# Substitutions in an antibody Fv directed at an ArsR-type protein

The target, an HTH arsR-type domain-containing protein from Verrucomicrobiota: MIDFDQIDKTIHEKARLSIMTLLASRGEWSFQEMKAELGMSDGNLITHLRTLTAAEFVKEDRDESGNRPRTTYKLTAAGKKAFKNYIDLLESIVKSIKPDA

The starting antibody Fv: VH: QVQLQQSGPRLVRPSQTLSLTCAISGDSITNKKYDWSWIRQSPSRGLEWLGRTFYVDEFLNDYAVSVKSRITVNPDTSRNQFTLQLNSVTPEDTALYYCARIQYISPGGVGNFLFYWGQGTLVTVSS VL: QSALTQPASVSGSPGQSITISCTGTSSNIGGGYGVNWYQQHPDKAPKVLLYEDSTRRSGVSSRFSGSKSGNTASLTISGLQAEDQADYHCSSYDEELRTVFGGGTKLTVL

The predicted pose of the binder on its target:
Amino acid sequence: MIDFDQIDKTIHEKARLSIMTLLASRGEWSFQEMKAELGMSDGNLITHLRTLTAAEFVKEDRDESGNRPRTTYKLTAAGKKAFKNYIDLLESIVKSIKPDA
Amino acid sequence: QVQLQQSGPRLVRPSQTLSLTCAISGDSITNKKYDWSWIRQSPSRGLEWLGRTFYVDEFLNDYAVSVKSRITVNPDTSRNQFTLQLNSVTPEDTALYYCARIQYISPGGVGNFLFYWGQGTLVTVSS
Amino acid sequence: QSALTQPASVSGSPGQSITISCTGTSSNIGGGYGVNWYQQHPDKAPKVLLYEDSTRRSGVSSRFSGSKSGNTASLTISGLQAEDQADYHCSSYDEELRTVFGGGTKLTVL
């Protein structure tokens, strides 16, 4: 039985799902790298990142190794767990529609 | 406690540039949690969001479509303030102008919606 | 020309309930974007009452409640009091998460 109330509303939003997916695929991304990959405006991206940060799914880090210091973003442990739970729930939904014979 | 103190002229002639300053105390303009916005209010149009600046690794801007061709928001880290420039004003730009510090919640998010206003500056555009 | 439509005025007597509507489009309220409500007394900046449709800001009376359905949000004030006489504004967000406001509603307490 699928419990649709367990869908995480913080993750279940087009832009934030895209961001979480990107961060899960490769460890750290800068603001500009994510903007380019996702095709988002500055205001849209920063607002969703702040939402994910407030939920403690994403954290900032400072990369000072290059010629310009920059902010990078990565999933927290809580963010990794929440994203895995979200994906597992989607897998259950898919199985409920196309069950293995 | 954050405080936003506005300054600038109260009278601007048509075709000139409206310029207002918002000085910040109790927080830094580089605080990544917040947008620094300009909003205006008139009896006929109500409240109207004009634009924002915010800091990541540099200051970025985002402007309302209705004014995007005429507006600039300029942050100044050394003075911890930001300015509004609105070019080519007409009498329709007469309004009470507010600066604000805003923390948003997007759809499905958690946290607080925080909205701190400056004291307001009434700007009249007339000849 | 406000992005969100509010009635220009509403009125009620002390003790009554009143409702103020805020109607947008599928590009803002109807797209699932949260609605915020503000109270503004004369010569003062607006204050946030509610955000995310129905969440009251700390210190706001439970007499203020909010709801949303489709393209329309509603602010309800129950047990109307003289000090509730003010202008009330709504806001939401467009698809770029820019703030859009309603035109404002003047509440008169008779």
């Amino acid at each position: 039985m699928i419990d649709f109330d367990q869908i995480d509303k913080t993750i279940h939003e087009k832009a934030r799902l895209s961001i979480m997916t990107l961060l899960a695929s490769r460890g750290e991304w800068s603001f500009q790298e994510m903007k380019a990959e996702l095709g988002m405006s500055d205001g849209n991206l920063i607002t969703h990142l702040r939402t994910l940060t407030a939920a403690e799914f994403v954290k900032e880090d400072r990369d000072e190794s290059g010629n310009r210091p920059r902010t990078t973003y990565k999933l927290t442990a809580a963010g990794k767990k929440a994203f895995k739970n979200y994906i597992d729930l989607l897998e259950s939904i898919v199985k409920s529609i196309k069950p293995d014979a | 406690q954050v405080q936003l103190q506005q300054s600038g002229p109260r009278l601007v002639r048509p075709s000139q540039t409206l310029s207002l300053t918002c000085a910040i105390s109790g927080d830094s303009i580089t605080n990544k949690k917040y947008d620094w916005s300009w909003i205006r209010q008139s009896p006929s149009r109500g409240l109207e969001w004009l634009g924002r600046t915010f800091y990541v690794d540099e200051f970025l801007n985002d402007y309302a479509v209705s004014v995007k061709s005429r507006i600039t928001v300029n942050p100044d880290t050394s003075r911890n303030q930001f300015t509004l420039q609105l070019n080519s004003v007409t009498p329709e730009d007469t309004a009470l102008y507010y600066c604000a510090r805003i923390q948003y919640i997007s759809p499905g998010g958690v946290g607080n919606f925080l909205f701190y206003w400056g004291q307001g500056t009434l700007v009249t555009v007339s000849s | 020309q406000s992005a969100l439509t509010q009635p220009a005025s509403v009125s009620g007597s002390p003790g009554q309930s009143i409702t103020i509507s805020c109607t947008g489009t599928s590009s803002n309220i109807g797209g699932g974007y949260g609605v915020n409500w503000y109270q503004q007394h004369p010569d003062k900046a607006p204050k946030v009452l509610l955000y995310e449709d129905s969440t009251r800001r700390s210190g706001v009376s439970s007499r203020f409640s909010g709801s949303k359905s489709g393209n329309t949000a509603s602010l309800t004030i129950s047990g109307l009091q003289a000090e509730d006489q003010a202008d009330y504004h709504c806001s939401s967000y467009d698809e770029e998460l820019r703030t859009v406001f309603g035109g404002g509603t003047k509440l008169t307490v008779l």

The site centred on a helical stretch of the target from Asp42 to Arg50 and extended to Phe31 and the strand residues Glu60, Arg62 and Thr71. Binder residues are prefixed VH or VL, and unprefixed residues belong to the target. Numbering is sequential along each chain and follows no antibody scheme. All structures and binding effects here are model predictions, not experimental findings. Each trial was built on and compared with the incumbent, the best design up to that point.

1. VH p.Lys32Thr replaced a CDR-H1 lysine that formed a salt bridge with Glu60, hydrogen-bonded to Thr71 and lay near Arg62. Of the starting design and the variant, the better predicted binder was the variant, which became the incumbent. Threonine hydrogen-bonded to Glu60 and kept a backbone bond to Arg50. Removing a positive charge beside Arg62 may have outweighed losing the salt bridge.

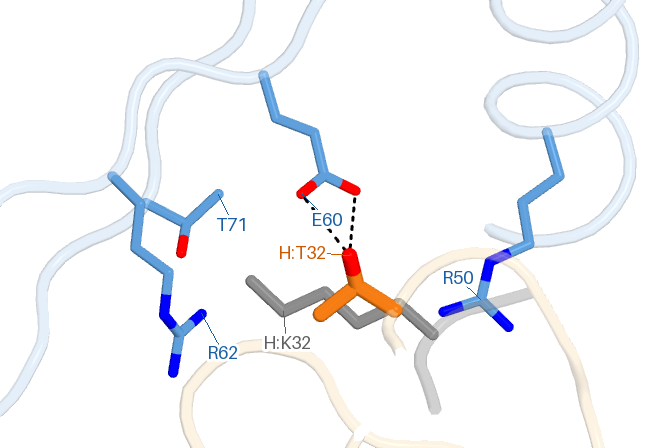
VH p.Lys32Thr, with the old side chain in gray, the new one in orange, and target Arg50, Glu60, Arg62 and Thr71 in blue. In every panel, a dashed line is a polar contact in that particular model; the description keeps to bonds found in a majority of the models.

2. VH p.Pro107Ser changed a CDR-H3 proline that only grazed Thr10. The prediction was that this variant bound better, and it was carried forward. The serine backbone hydrogen-bonded to Thr10. Unlike proline, serine has an amide hydrogen and a flexible backbone, either of which could have helped the loop meet the target.

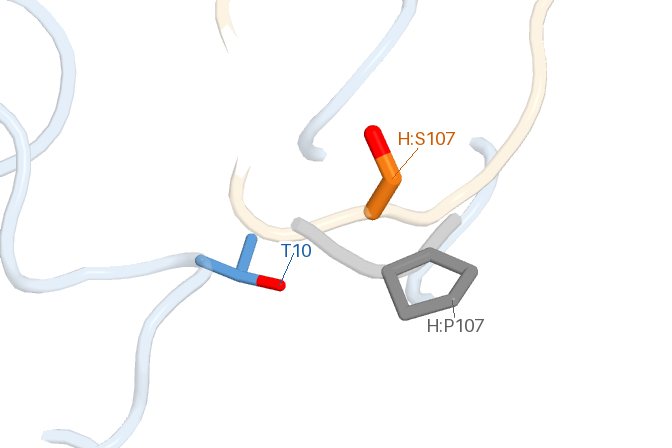
VH p.Pro107Ser beside target Thr10.

3. VH p.Gly108Leu added a side chain where the CDR-H3 backbone hydrogen-bonded to Arg16. Against the target, this form was predicted to perform worse than the incumbent. Leucine rested against Lys9, but the Arg16 bond disappeared, as did contacts from VH Val110 to Glu13 and VH Phe113 to Thr47. Glycine probably allowed a loop shape that leucine disfavored.

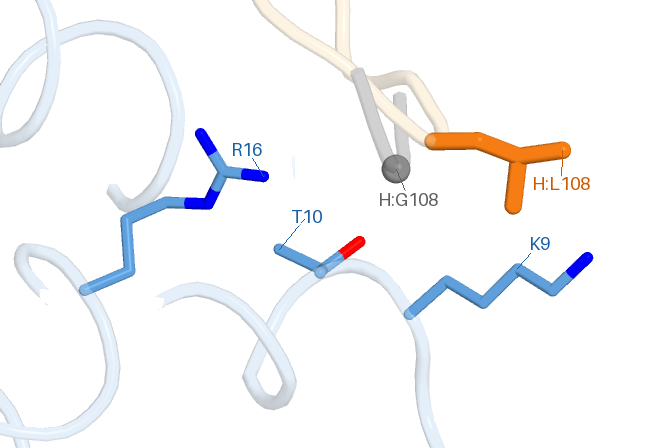
VH p.Gly108Leu with target Lys9, Thr10 and Arg16.

4. VL p.Leu97His altered a CDR-L3 leucine lying against Asn44, Thr47 and His48. The computed effect on binding was a large impairment. Histidine touched the same residues and hydrogen-bonded to Asn44, but VH Arg52 lost its bonds to Gly43 and Thr47. Accommodating the rigid ring may have disturbed that neighboring network.

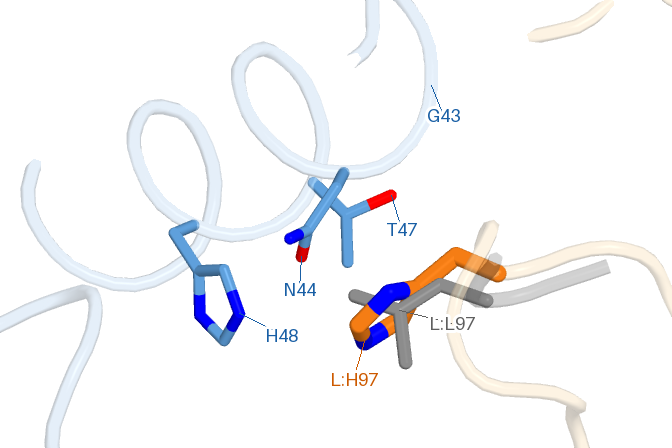
VL p.Leu97His with target Gly43, Asn44, Thr47 and His48.

5. VH p.Tyr104Glu replaced a CDR-H3 tyrosine packed against Thr47 and Arg50. The resulting complex was predicted to be far looser than the incumbent's. Glutamate touched only Arg50 and formed no salt bridge, while VH Tyr55 lost its backbone bond to that arginine. An opposite charge apparently could not make up for the ring's packing surface.

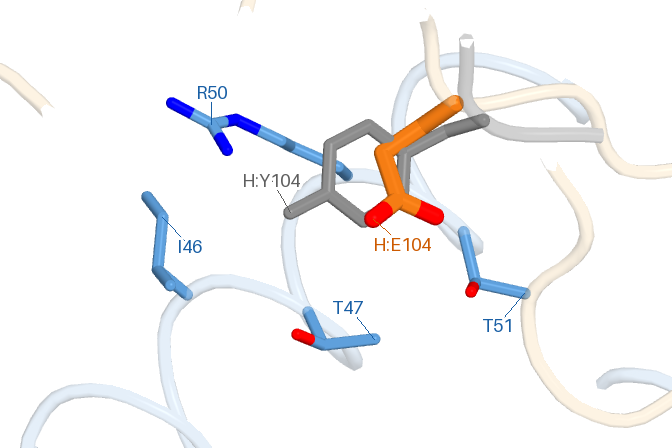
VH p.Tyr104Glu with target Ile46, Thr47, Arg50 and Thr51.

6. VH p.Tyr104Val exchanged the same ring over Thr47 and Arg50 for a small, branched side chain. As modelled, the substitution impaired binding. Valine contacted Arg50 and Thr51 but not Thr47, and the VH Tyr55 bond to Arg50 was again lost. Nonpolar packing seemed to replace only part of what tyrosine supplied.

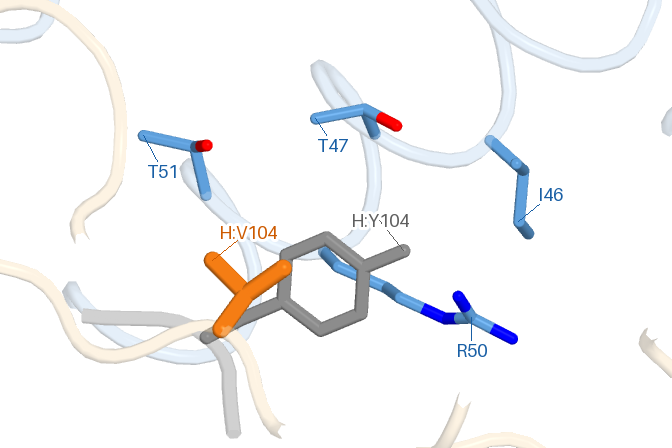
VH p.Tyr104Val with target Ile46, Thr47, Arg50 and Thr51.

7. VH p.Tyr104Trp enlarged the aromatic group that met Thr47 and Arg50. Of the two designs, the better predicted binder was the incumbent, by a wide margin. Tryptophan kept both contacts, and only the packing of VH Thr32 against Arg50 was lost. The contacts did not explain so large a penalty, although the bigger ring may have fitted poorly.

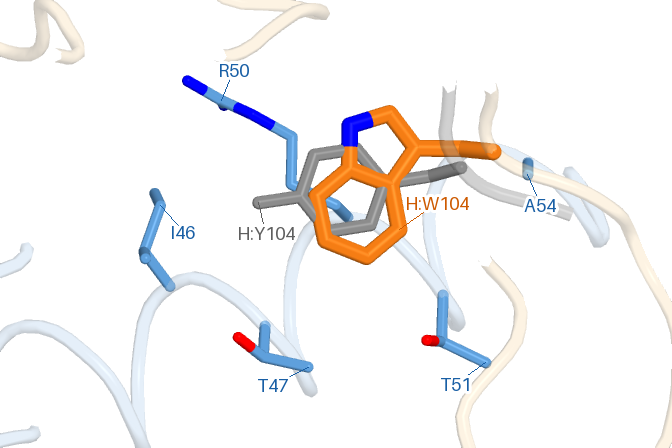
VH p.Tyr104Trp with target Ile46, Thr47, Arg50, Thr51 and Ala54.

8. VH p.Arg52Ser shortened a CDR-H2 residue that hydrogen-bonded to Thr47 and to the backbone of Gly43. Here the prediction was much weaker binding. Serine made no lasting contact with the target, and VH Ser107 lost its bond to Thr10. Although polar, serine was presumably too short to span the gap that arginine had crossed.

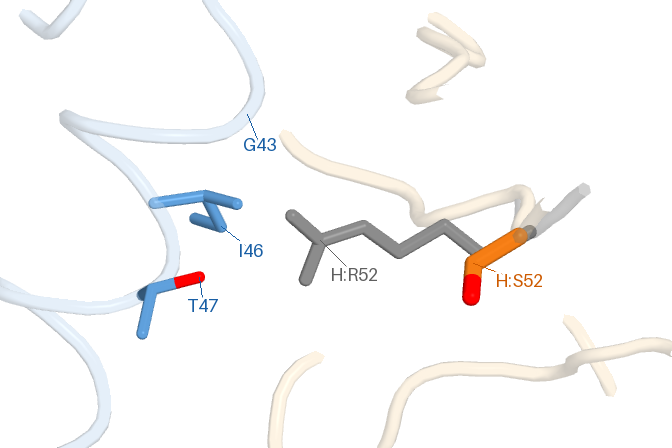
VH p.Arg52Ser with target Gly43, Ile46 and Thr47.

9. VL p.Gly31Ala added a methyl group at a CDR-L1 position with no persistent target contact. This form was predicted to perform on a par with the incumbent and was not retained. Alanine also stayed clear of the target, which probably explained the lack of effect.

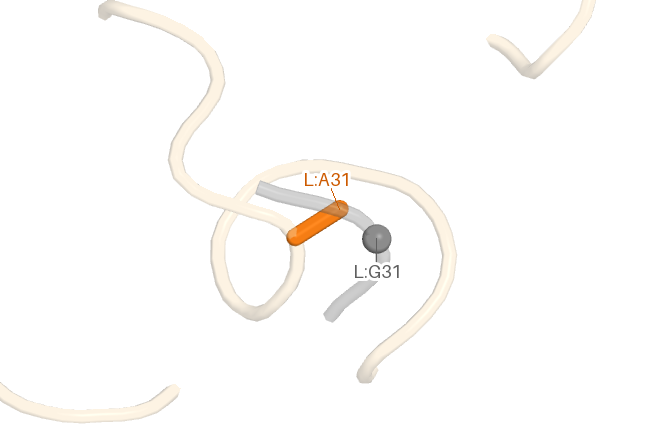
VL p.Gly31Ala, with no target residue near enough to be drawn.

10. VH p.Ser106Met lengthened a CDR-H3 residue that sat against Ala54 and Ala55. The expected effect on binding was a severe impairment. Methionine touched only Ala55, while VH Val110 and VH Phe113 lost contact with Glu13 and Thr47, respectively. The cost may have come from a disturbance spreading along the loop.

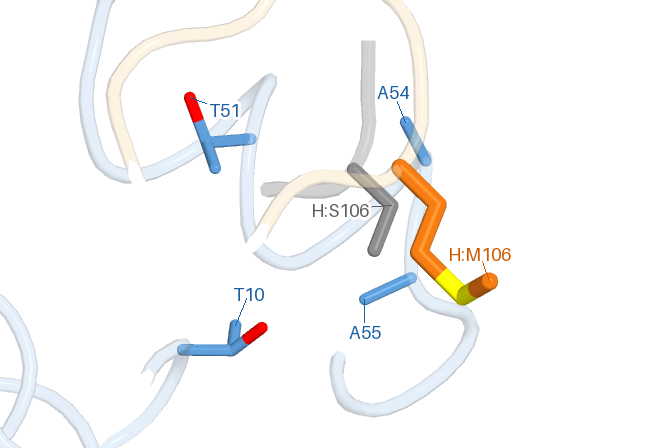
VH p.Ser106Met with target Thr10, Thr51, Ala54 and Ala55.

11. VL p.Leu97Asp put a negative charge where leucine met Asn44, Thr47 and His48. The modelled complex was likely looser than the incumbent's. Aspartate hydrogen-bonded to Asn44 and His48 and still touched Thr47, but VH Gly108 lost its bond to Arg16. The new bonds may not have repaid the cost of stripping water from a carboxylate.

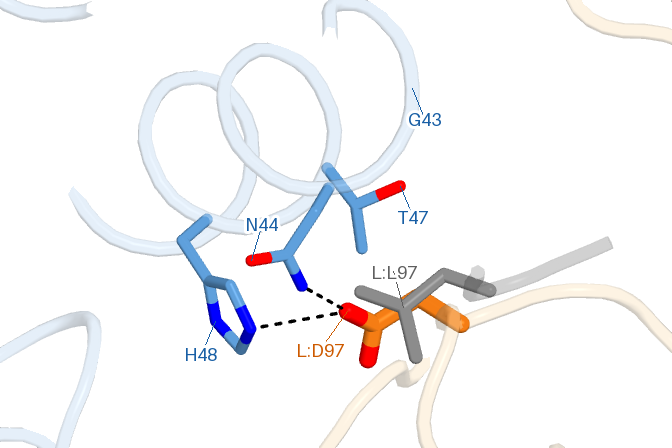
VL p.Leu97Asp with target Gly43, Asn44, Thr47 and His48.

12. VH p.Tyr55Val replaced a CDR-H2 tyrosine that lay against and hydrogen-bonded to Arg62, with its backbone bonded to Arg50. In the model, binding appeared essentially unaffected, so the incumbent stood. Valine kept only the Arg50 bond. Backbone bonds appeared from VH Val56 to Thr71 and from VH Asp57 to Arg62, perhaps offsetting the lost tyrosine contacts and a lost bond from VH Ser107 to Thr10.

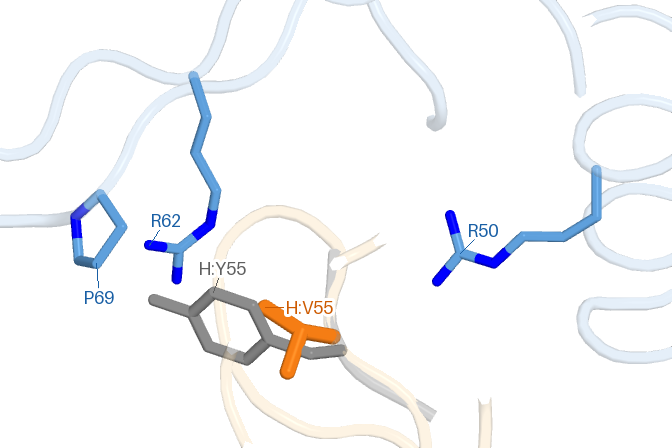
VH p.Tyr55Val with target Arg50, Arg62 and Pro69.

13. VH p.Tyr55Leu put a longer aliphatic residue than valine at the same position, where tyrosine engaged Arg50 and Arg62. Between incumbent and variant, the better predicted binder was the variant, which became the new incumbent. Leucine kept the Arg50 backbone bond and still packed against Arg62, while VH Val56 and VH Asp57 gained the bonds seen in trial 12. Removing the ring probably let the loop settle against the target's strands, and leucine, unlike valine, could still reach Arg62.

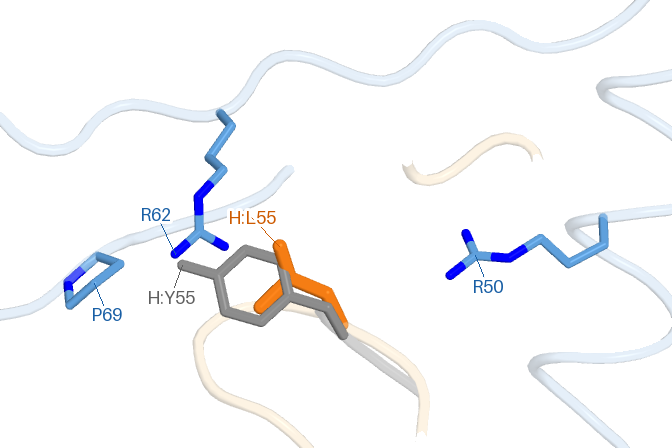
VH p.Tyr55Leu with target Arg50, Arg62 and Pro69.

14. VH p.Tyr104His placed a smaller, more polar ring where tyrosine covered Thr47 and Arg50. This variant, the prediction ran, bound far worse. Histidine retained only the Arg50 contact. Together with the glutamate, valine and tryptophan results, this suggested that the surface suited tyrosine's particular size and shape, and that aromatic character alone was insufficient.

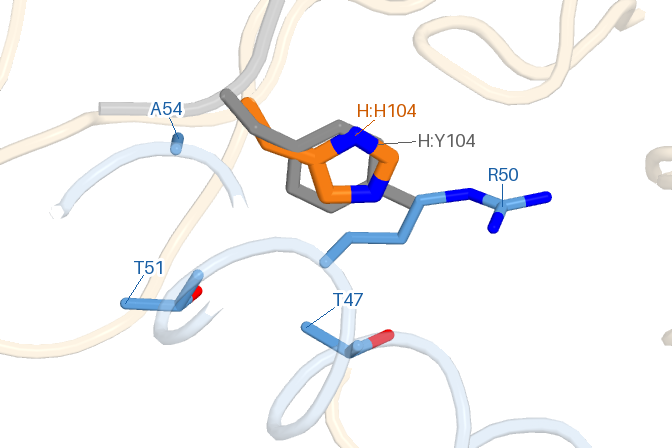
VH p.Tyr104His with target Thr47, Arg50, Thr51 and Ala54.

15. VH p.Ser106Lys replaced a serine that, in this incumbent, hydrogen-bonded to Thr10 and touched Ala55. The lysine form was computed to bind about as well as the incumbent and was not kept. Like methionine, it contacted only Ala55, but the rest of the interface was preserved. Length alone therefore seemed unlikely to explain the methionine penalty, although the two trials began from different incumbents.

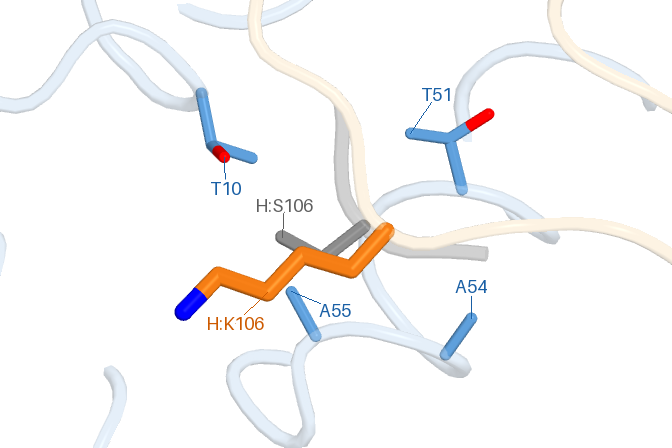
VH p.Ser106Lys with target Thr10, Thr51, Ala54 and Ala55.

16. VL p.Leu97Ser exchanged the leucine against Asn44, Thr47 and His48 for a small, neutral residue. The predicted result was little change in binding, and leucine stayed. Serine hydrogen-bonded to Asn44 and touched Thr47. VH Arg52 and VH Asp62 gained packing against Gly43, while CDR-H3 lost bonds to Thr10 and Arg16. The position apparently tolerated polarity if it came without histidine's ring or aspartate's charge.

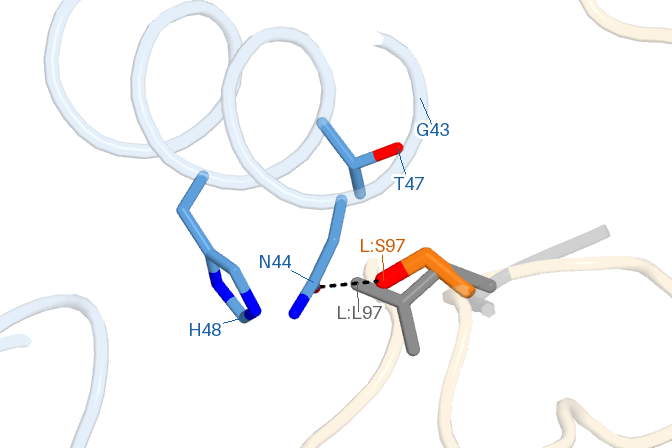
VL p.Leu97Ser with target Gly43, Asn44, Thr47 and His48.

17. VH p.Asp57Leu changed a CDR-H2 aspartate whose side chain hydrogen-bonded to the Thr71 backbone and whose own backbone bonded to Arg62. The complex was predicted to be much looser than the incumbent's. Leucine lay against Pro69 and Arg70 but made neither bond. Nonpolar contact was probably a poor exchange for directional bonds to the strands.

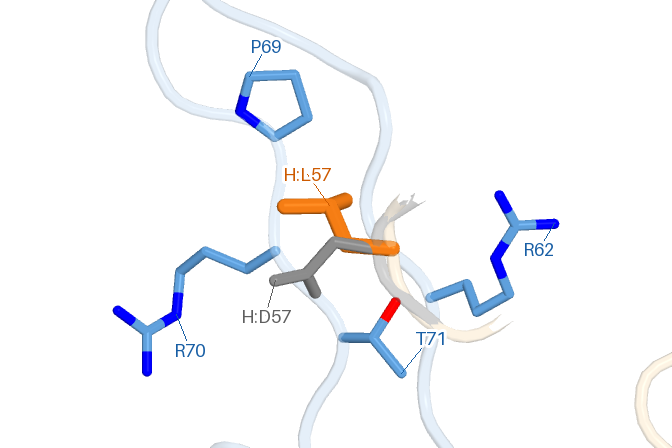
VH p.Asp57Leu with target Arg62, Pro69, Arg70 and Thr71.

The best design overall came from trial 13 and carried VH p.Lys32Thr + p.Tyr55Leu + p.Pro107Ser. It was predicted to bind far better than the starting Fv, and its interface was modelled with confidence.

Its sequence: VH: QVQLQQSGPRLVRPSQTLSLTCAISGDSITNTKYDWSWIRQSPSRGLEWLGRTFLVDEFLNDYAVSVKSRITVNPDTSRNQFTLQLNSVTPEDTALYYCARIQYISSGGVGNFLFYWGQGTLVTVSS VL: QSALTQPASVSGSPGQSITISCTGTSSNIGGGYGVNWYQQHPDKAPKVLLYEDSTRRSGVSSRFSGSKSGNTASLTISGLQAEDQADYHCSSYDEELRTVFGGGTKLTVL

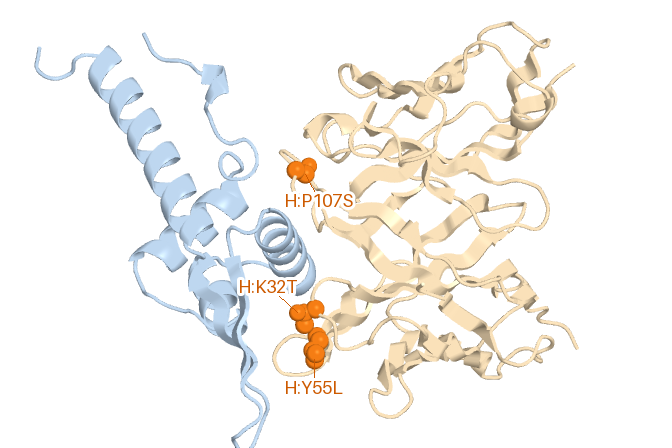
The final complex, with the target in pale blue, the binder in pale orange, and side chains that differ from the start as orange spheres.

Along the target's central helix, the predictions favored a long hydrogen-bond donor, VH Arg52, reaching Gly43 and Thr47, and the ring of VH Tyr104 over Thr47 and Arg50. VL position 97 accepted leucine or serine. VH Asp35 formed a salt bridge with Arg50, and VH Phe54 covered Asp42 and Ile46, although neither was varied.

At the strands, the predictions favored neutral threonine over lysine at VH position 32, leucine at VH position 55 against Arg62, and aspartate at VH position 57 to bond with the Thr71 backbone. Near Thr10 and Arg16, they favored small residues that could bond through their backbones, namely VH Ser107 and VH Gly108.

The changes to avoid, on these predictions, were all the tested replacements of VH Tyr104, serine at VH position 52, leucine at VH position 57 or 108, methionine at VH position 106, and histidine or aspartate at VL position 97.